# Tuning a minibinder for the lipoprotein Blc

The target is the outer membrane lipoprotein Blc from Iodobacter.

Target sequence: MRIFAALLTFALSSSLYAETTANAVPSLDIERYLGRWYEIASFPMYFQRMCVADTTAEYSKQSEDKITVVNRCRKQDGSFAEANGNASVVPHSGNAKLKVSFFWPFSADYWVFGLGDEYQWALVGNPNHKYLWLLSRSQTINNQDLNDALDIAKEQGFDISKLNYTLQRDD

Starting binder sequence: NDEEIIRAFREAIARLEELAKEDSDEEEIEKALDILLEIAKNAGGNSDVVFQFMNAVPSVIEYIEYKFDQ

Predicted structure:
Amino acid sequence: MRIFAALLTFALSSSLYAETTANAVPSLDIERYLGRWYEIASFPMYFQRMCVADTTAEYSKQSEDKITVVNRCRKQDGSFAEANGNASVVPHSGNAKLKVSFFWPFSADYWVFGLGDEYQWALVGNPNHKYLWLLSRSQTINNQDLNDALDIAKEQGFDISKLNYTLQRDD
Amino acid sequence: NDEEIIRAFREAIARLEELAKEDSDEEEIEKALDILLEIAKNAGGNSDVVFQFMNAVPSVIEYIEYKFDQ
Repeated sequence: MRIFAALLTFALSSSLYAETTANAVPSLDIERYLGRWYEIASFPMYFQRMCVADTTAEYSKQSEDKITVVNRCRKQDGSFAEANGNASVVPHSGNAKLKVSFFWPFSADYWVFGLGDEYQWALVGNPNHKYLWLLSRSQTINNQDLNDALDIAKEQGFDISKLNYTLQRDD
Repeated sequence: NDEEIIRAFREAIARLEELAKEDSDEEEIEKALDILLEIAKNAGGNSDVVFQFMNAVPSVIEYIEYKFDQ
């Protein structure tokens, strides 16, 4: 696979709904999920080298099943870059699977694989294990929450050794 | 300079949009994506347009894989 080669090869008709449902959390309260999230860690993407610190995602409601997405990161000159997108909820997913778009007509899977009981952290990625983000309401995450999130990532098939930890200094 | 890079990104994204609308063959779409990745690799990274494209790359990759790996 030339463009991006890491894929599980066994798509088949049996029980696919059950496996898909087992991967994302069974339900997500969209209202509690809105607001700012700080990126604690993510899989490296070649283009992210413009971002040196303070990466955030901010979600706000556009309509009942549509969310405005604003991603920001601090550049080397100290100023912020900003990208604007939207997300729509996948029907019958307990709100835990979304499609996110930053340039129409393209969209990407956004699945919540893990979530702290108080919505203090979220583990987000795609079902093909190509992208992973650990998000927190705070610029830091305590060791227990970090270990819980990493355990889920491993259980879901993500290679956590690929994670880069994001510098959060918000000054 | 940044204005030339931004213009190149906008043109390449517009090309991908047309290819997706026209249901173009995989080779044309992969070629357009390779050009965008090369522009982003060489960009200074100081433009919101570059960052917008960076955030769109996963969705373009998923589209290409869905359309042509089925």

All structures and binding effects here are predicted rather than measured, and they may be mistaken.

## 1. L16W/F53Y

Does L16W/F53Y make the predicted association less stable than in the starting design, our first template? Yes, far less stable, so the template stays.

In the template, the binder's Leu16 in helix 1 rests against target Phe106, and its Phe53 in helix 3 meets target Phe47. Tryptophan adds considerable bulk, while tyrosine adds a polar hydroxyl. Either could disturb a close hydrophobic fit, but the variant has no reliable bound structure to show which.

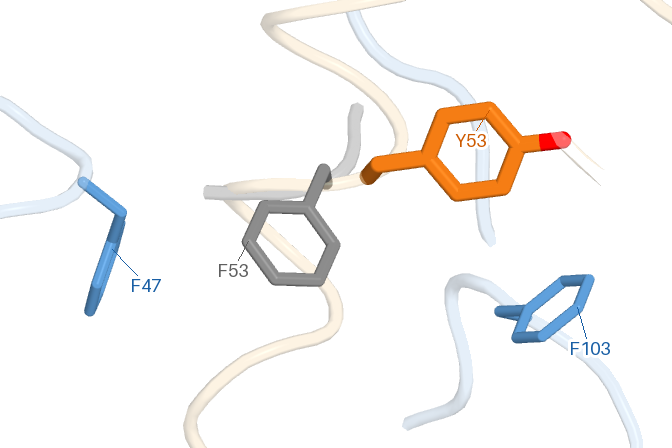
F53Y near target Phe47 and Phe103, with the old side chain in gray, the new one in orange and target residues in blue. Here and below, any dashes link polar atoms that lie close in one sampled model; a bond that most other predictions lack is treated as absent in the text.

## 2. E17Q/D48E

How does E17Q/D48E stack up against the template on predicted binding? It comes out ahead and becomes the new template.

Binder Glu17 lies against target Phe103, whereas the neutral Gln17 forms a hydrogen bond with the backbone of target Trp104. An amide may suit this aromatic loop better than a charge does. In helix 3, lengthening Asp48 to glutamate gives up a hydrogen bond to the backbone of target Glu82, and binder Val50 now reaches target Met50. The new bond is a plausible source of the gain, though neither mutation is tested alone.

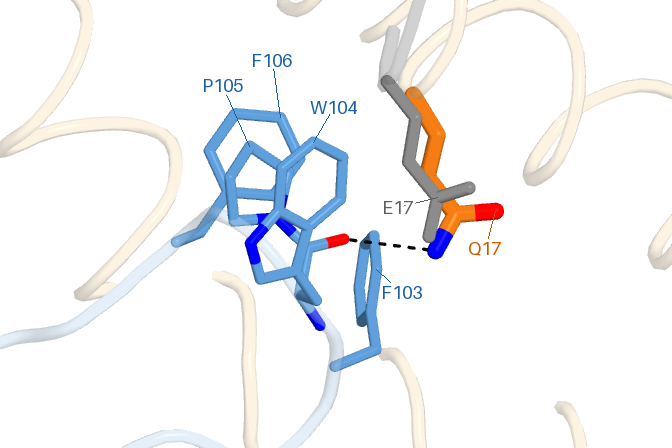
E17Q beside target Phe103, Trp104, Pro105 and Phe106.

## 3. L37H/F53L

What word describes the predicted effect of L37H/F53L on binding? Decline, and a large one. The template is kept.

Binder Leu37 in helix 2 touches target Phe47, while the more polar histidine meets Tyr46 instead. Binder Phe53, which in this template sits against target Phe103, loses steady contact when shortened to leucine. Binder Ala20 also leaves target Pro105 and Phe106. The likely lesson is that these aromatic loops need nonpolar partners with enough reach.

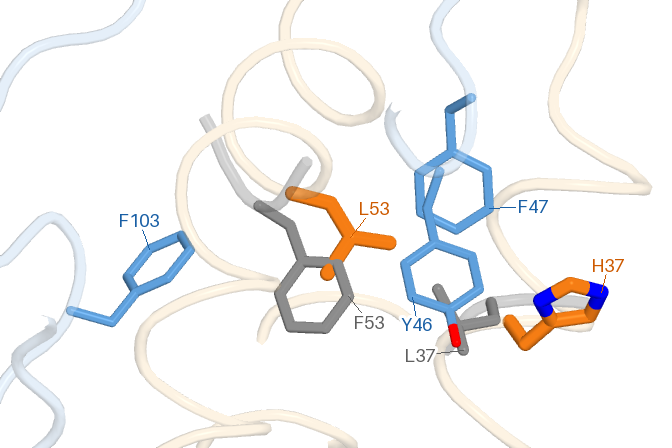
L37H and F53L with target Tyr46, Phe47 and Phe103.

## 4. K41F/E65Q

Is the modelled complex less stable with K41F/E65Q? Yes, and both mutations are dropped.

Binder Glu65 forms a salt bridge with target Lys130, but uncharged glutamine only grazes that lysine and Asn128. In helix 2, Lys41 lies against target Phe47, while its replacement, phenylalanine, meets Tyr46. Binder Leu37 loses Phe47 too. Both the missing charge pair and the shifted packing could contribute.

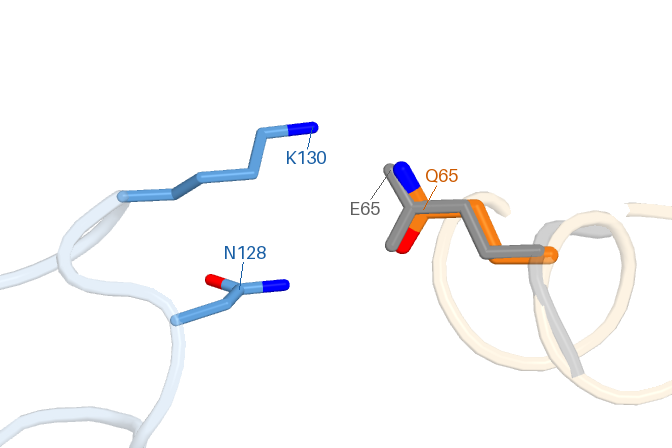
E65Q next to target Asn128 and Lys130.

## 5. A20G/K41W

Where does A20G/K41W stand against the template in predicted binding? Far behind it, so nothing carries forward.

The methyl group of binder Ala20 touches target Pro105 and Phe106. Glycine removes that contact and generally makes a helix less stable. Binder Trp41 trades the lysine's contact with target Phe47 for packing and a backbone hydrogen bond with Arg49, while binder Phe53 loses target Phe103. The new interactions apparently cannot make up for the aromatic contacts lost.

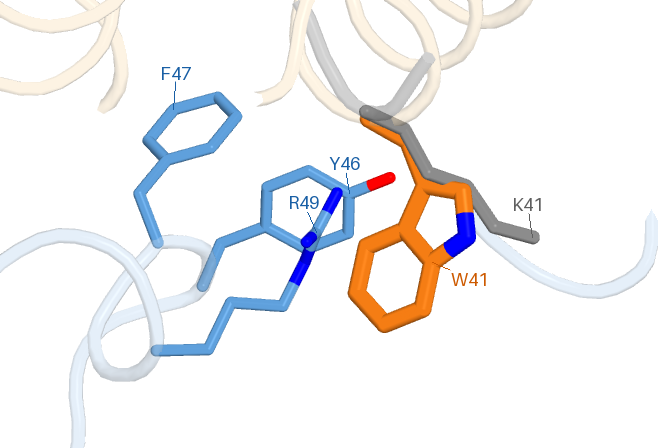
K41W among target Tyr46, Phe47 and Arg49.

## 6. E48V/Q52I

What does E48V/Q52I do to computed binding? Decline. The template stands.

Binder Gln52 touches target Ala83 and forms hydrogen bonds with the backbone at Asn84 and Phe102. Isoleucine can make neither bond and leans on target Phe103 instead. Binder Glu48 only brushes target Glu82, and valine has no lasting contact at all. Exposed backbone groups need polar partners, which may explain the loss, and both new side chains are β-branched, a shape less favorable in helices.

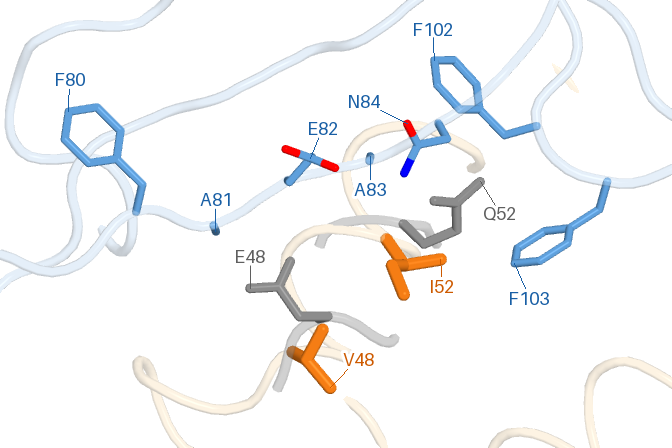
E48V and Q52I near target Glu82, Ala83, Asn84, Phe102 and Phe103.

## 7. Q52K/E62L

Does Q52K/E62L destabilize the predicted association? Yes, it does, and the template is unchanged.

Lysine at binder position 52 is polar, yet it also loses the glutamine's backbone hydrogen bonds and makes only glancing contacts. Binder Glu62 has a hydrogen bond to the backbone of target Asp109, despite their like charges. Leucine removes the repulsion and nestles against target Ala108, Asn126 and Tyr131, but sacrifices the bond. Lost hydrogen bonding at either site could account for the result.

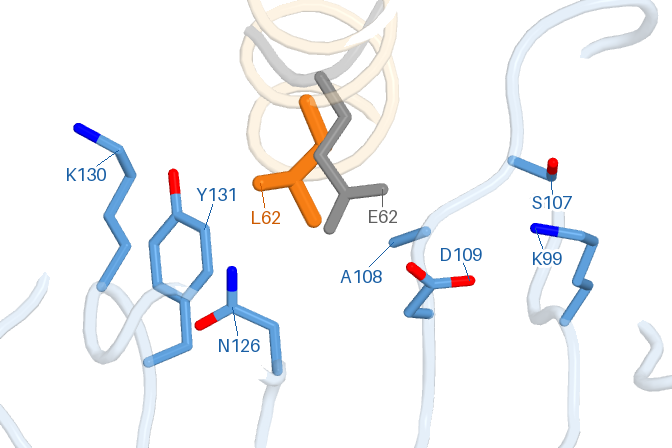
E62L with target Ala108, Asp109, Asn126 and Tyr131.

## 8. F51Y/E62R

How does F51Y/E62R compare with the template on expected binding? They are roughly level, so the template is retained.

Binder Phe51 sits in a broad patch formed by target Met50, Cys51, Asn71 to Cys73 and Ala81 to Ala83. Tyrosine keeps all these neighbors, suggesting room for its hydroxyl. Binder Arg62 gains a salt bridge with target Asp109, but loses the backbone hydrogen bond and approaches the positive Lys99. These effects may cancel.

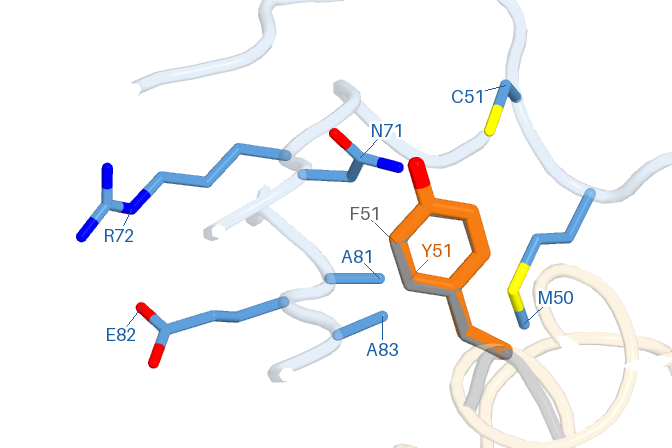
F51Y surrounded by target Met50, Cys51, Asn71, Arg72, Ala81, Glu82 and Ala83.

## 9. L16R/E62R

Which word sums up L16R/E62R for predicted binding? Decline, a steep one, and the pair is discarded.

No dependable bound structure emerges, so the new contacts are unknown. Arg62 appears in step 8 without a net penalty, which points toward the binder's Arg16. It replaces the leucine beside target Phe106 with a long, charged side chain that probably fits this hydrophobic spot poorly.

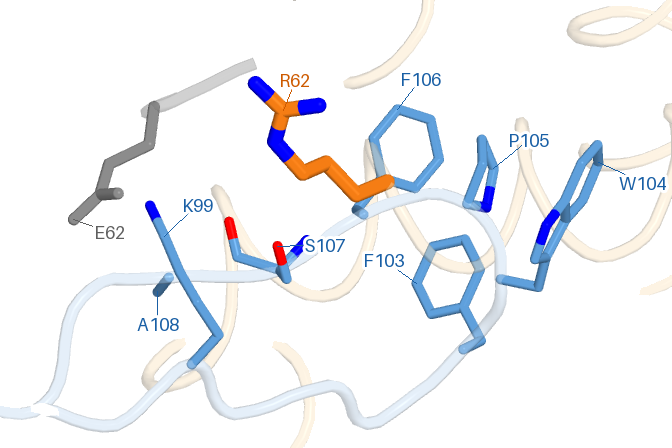
E62R near target Lys99, Ser107 and Ala108, with the variant laid onto the earlier design's pose.

## 10. Q17Y/E48D

Does Q17Y/E48D leave the modelled association less stable? Yes, by a wide margin. The template stays.

Binder Asp48 restores the starting design's hydrogen bond to the backbone of target Glu82. Binder Tyr17 gives up the glutamine's bond to target Trp104 and settles against Pro105 and Phe106. Meanwhile, binder Leu16 loses Phe106, and Ala20 loses both residues. The large ring may be displacing its neighbors from the loop.

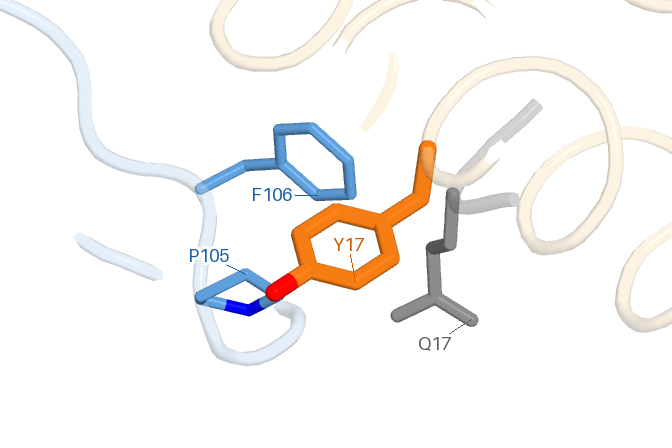
Q17Y beside target Pro105 and Phe106, with the old binder laid onto the new pose.

## 11. N55Q/E62Q

How does N55Q/E62Q measure up to the template in predicted binding? It is ahead, and both mutations enter the template.

Binder Gln55 keeps the asparagine's hydrogen bond to target Asn71 and its contacts with Ala83 and Phe102. Binder Gln62 preserves the bond to the backbone of target Asp109, sheds the like charge and adds a bond to the Asp109 side chain. Unlike leucine or arginine, it relieves the repulsion while keeping the backbone bond. That is an appealing explanation, though Gln55 may contribute, as may new contacts of binder Ser47, Met54 and Pro58 with target Met50, Tyr46 and Phe47, respectively.

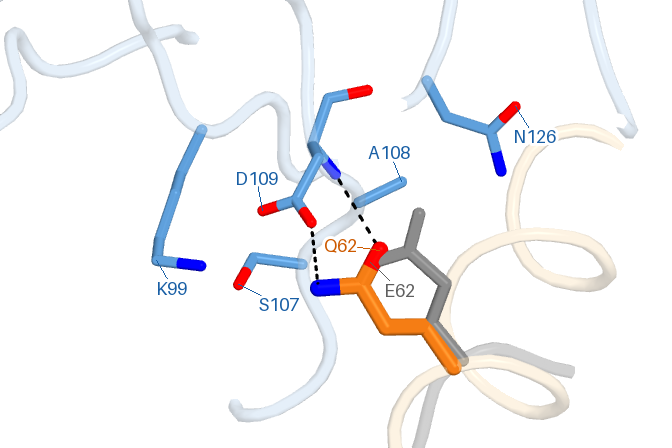
E62Q with target Lys99, Ala108 and Asp109.

## 12. S47A/S59P

What is the forecast for binding with S47A/S59P? Improvement. This variant becomes the template.

Binder Ala47 still touches target Met50, and Pro59 still lies against target Phe106, Ser107 and Ala108. Since the partners are unchanged, the contacts do not explain the gain. Both mutations replace a hydroxyl-bearing side chain with a nonpolar one, which may be easier to bury. Proline often disrupts helices, but here it might stiffen a useful shape next to binder Pro58.

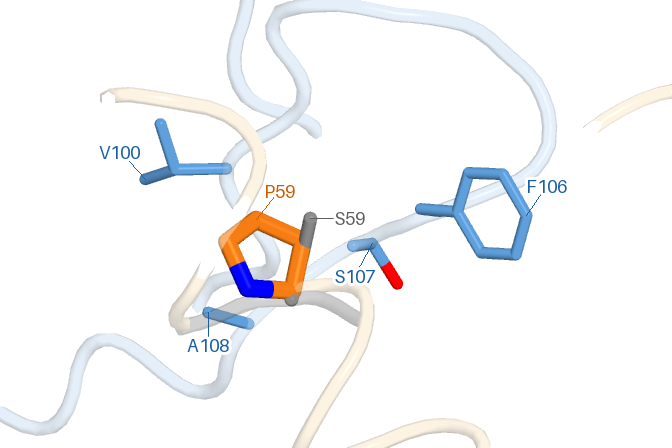
S59P against target Phe106, Ser107 and Ala108.

## 13. M54Y/P58G

Does M54Y/P58G lower the computed stability of the complex? Yes, so neither mutation is kept.

Binder Met54 touches target Tyr46 and Phe47, whereas tyrosine keeps Phe47 but exchanges Tyr46 for Met50. Binder Pro58 fits against target Phe47 and Tyr131, while glycine only skims Tyr131. Removing the proline ring probably costs both packing and rigidity, and the stiff tyrosine may fit less well than a flexible methionine.

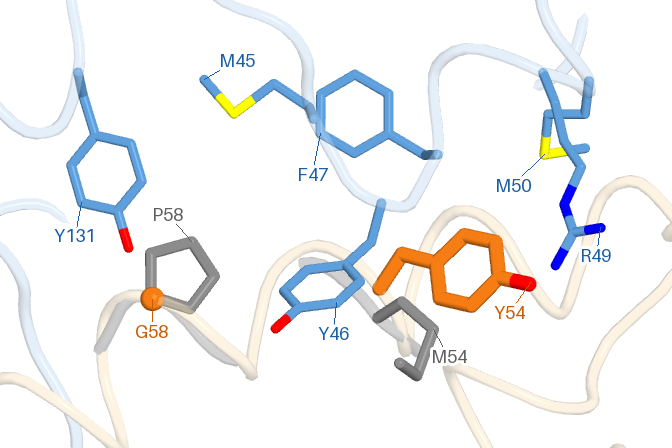
M54Y and P58G with target Tyr46, Phe47, Met50 and Tyr131.

## 14. E48D/M54Y

How does E48D/M54Y fare against the template on modelled binding? It falls behind, and the template holds.

By now binder Glu48 forms a salt bridge with target Lys75, and aspartate preserves it. Binder Tyr54 again moves from target Tyr46 to Met50, while binder Val50 loses Met50 and Gln55 loses Phe47. With Pro58 intact this time, suspicion falls on the tyrosine crowding its neighbors.

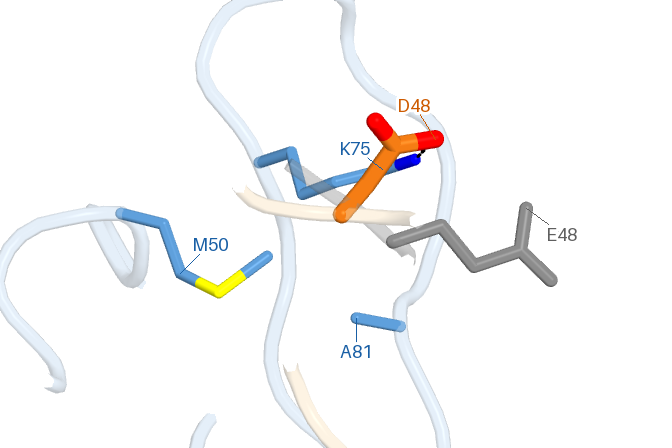
E48D near target Met50, Lys75 and Ala81.

## 15. L16Y/V57A

What verdict fits the predicted binding effect of L16Y/V57A? Decline, and it is severe. The template remains.

The variant yields no trustworthy bound arrangement. Binder Val57 has no steady target contact in the template, though shrinking it could affect the binder's own fold. Binder Leu16 still rests on target Phe106. Tryptophan, arginine and tyrosine at position 16 all accompany the same collapse, suggesting little room for larger side chains, although each comes with a second mutation.

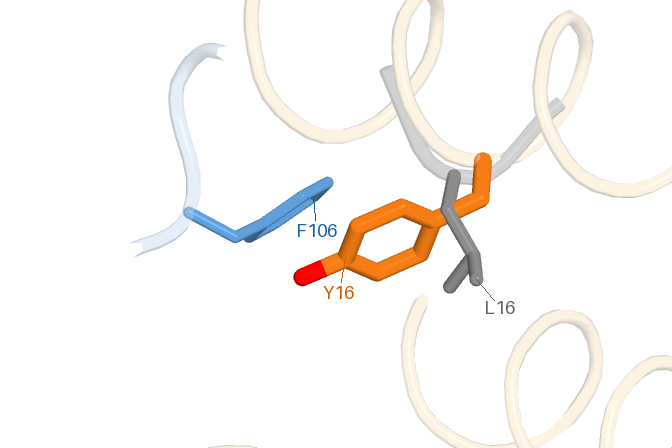
L16Y beside target Phe106, with the variant laid onto the earlier design's pose.

## 16. K31A/E48D

Does K31A/E48D make the predicted association less stable? No, stability is about the same, and the template is kept.

Binder position 31 in helix 2 has no consistent target contact as either lysine or alanine. Binder Asp48 maintains the salt bridge with target Lys75, so either acid seems to serve. This strengthens the inference that Tyr54 causes the decline in step 14 and, less directly, that Tyr17 causes it in step 10.

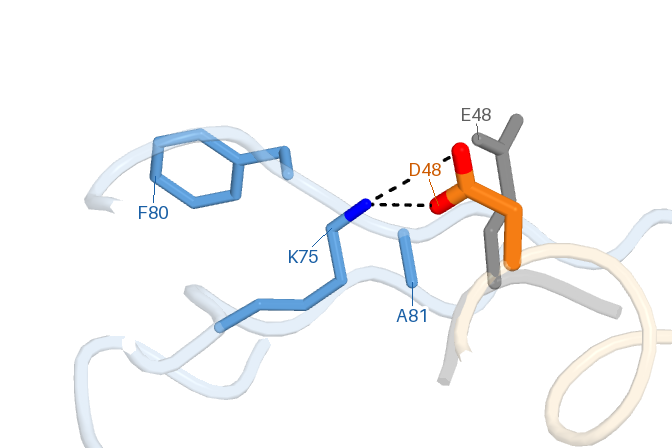
E48D with target Lys75, Phe80 and Ala81.

## What Blc asks of a binder

The best design is the template from step 12, carrying E17Q/S47A/D48E/N55Q/S59P/E62Q. It is predicted to bind far better than the starting design, with a confidently modelled interface.

Final binder sequence: NDEEIIRAFREAIARLQELAKEDSDEEEIEKALDILLEIAKNAGGNAEVVFQFMQAVPPVIQYIEYKFDQ

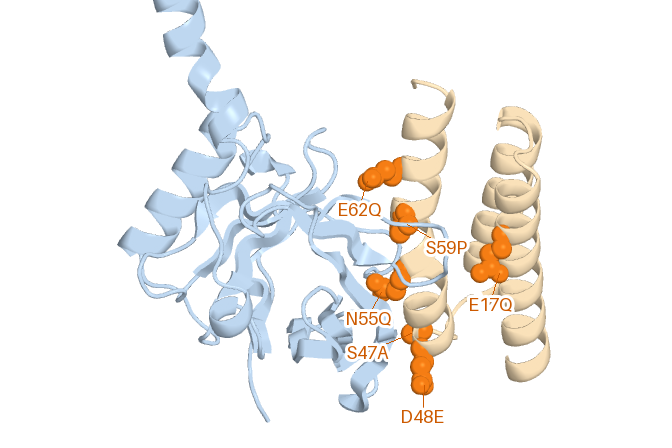
The whole final complex, with the target in pale blue, the binder in pale orange and side chains that differ from the start as orange spheres.

The predictions favor closely fitted nonpolar side chains against the target's aromatic loops. Binder Leu16, Ala20, Pro59, Val60 and Tyr63 gather around target Phe106, while Ile13, Phe53 and Ala56 meet Phe103. Binder Met54 and Pro58 cover target Phe47, and Ala47 and Val50 touch Met50. An aromatic ring at binder position 51 fills the broad patch around target Cys51 and Cys73, where tyrosine appears acceptable too.

At the polar sites, the models favor glutamine at binder positions 17, 52, 55 and 62, bonding to the target's Trp104 backbone, Glu82 backbone, Asn71 and Asp109, respectively. Acidic residues belong where they face lysines: binder position 48 opposite target Lys75, and position 65 opposite Lys130.

The predictions argue against larger side chains at binder position 16, aromatic rings at 17, 41 and 54, glycine at 20 or 58, and replacing Phe53 or Gln52. Because every step pairs two mutations, these preferences are inferences, best supported where a pattern recurs.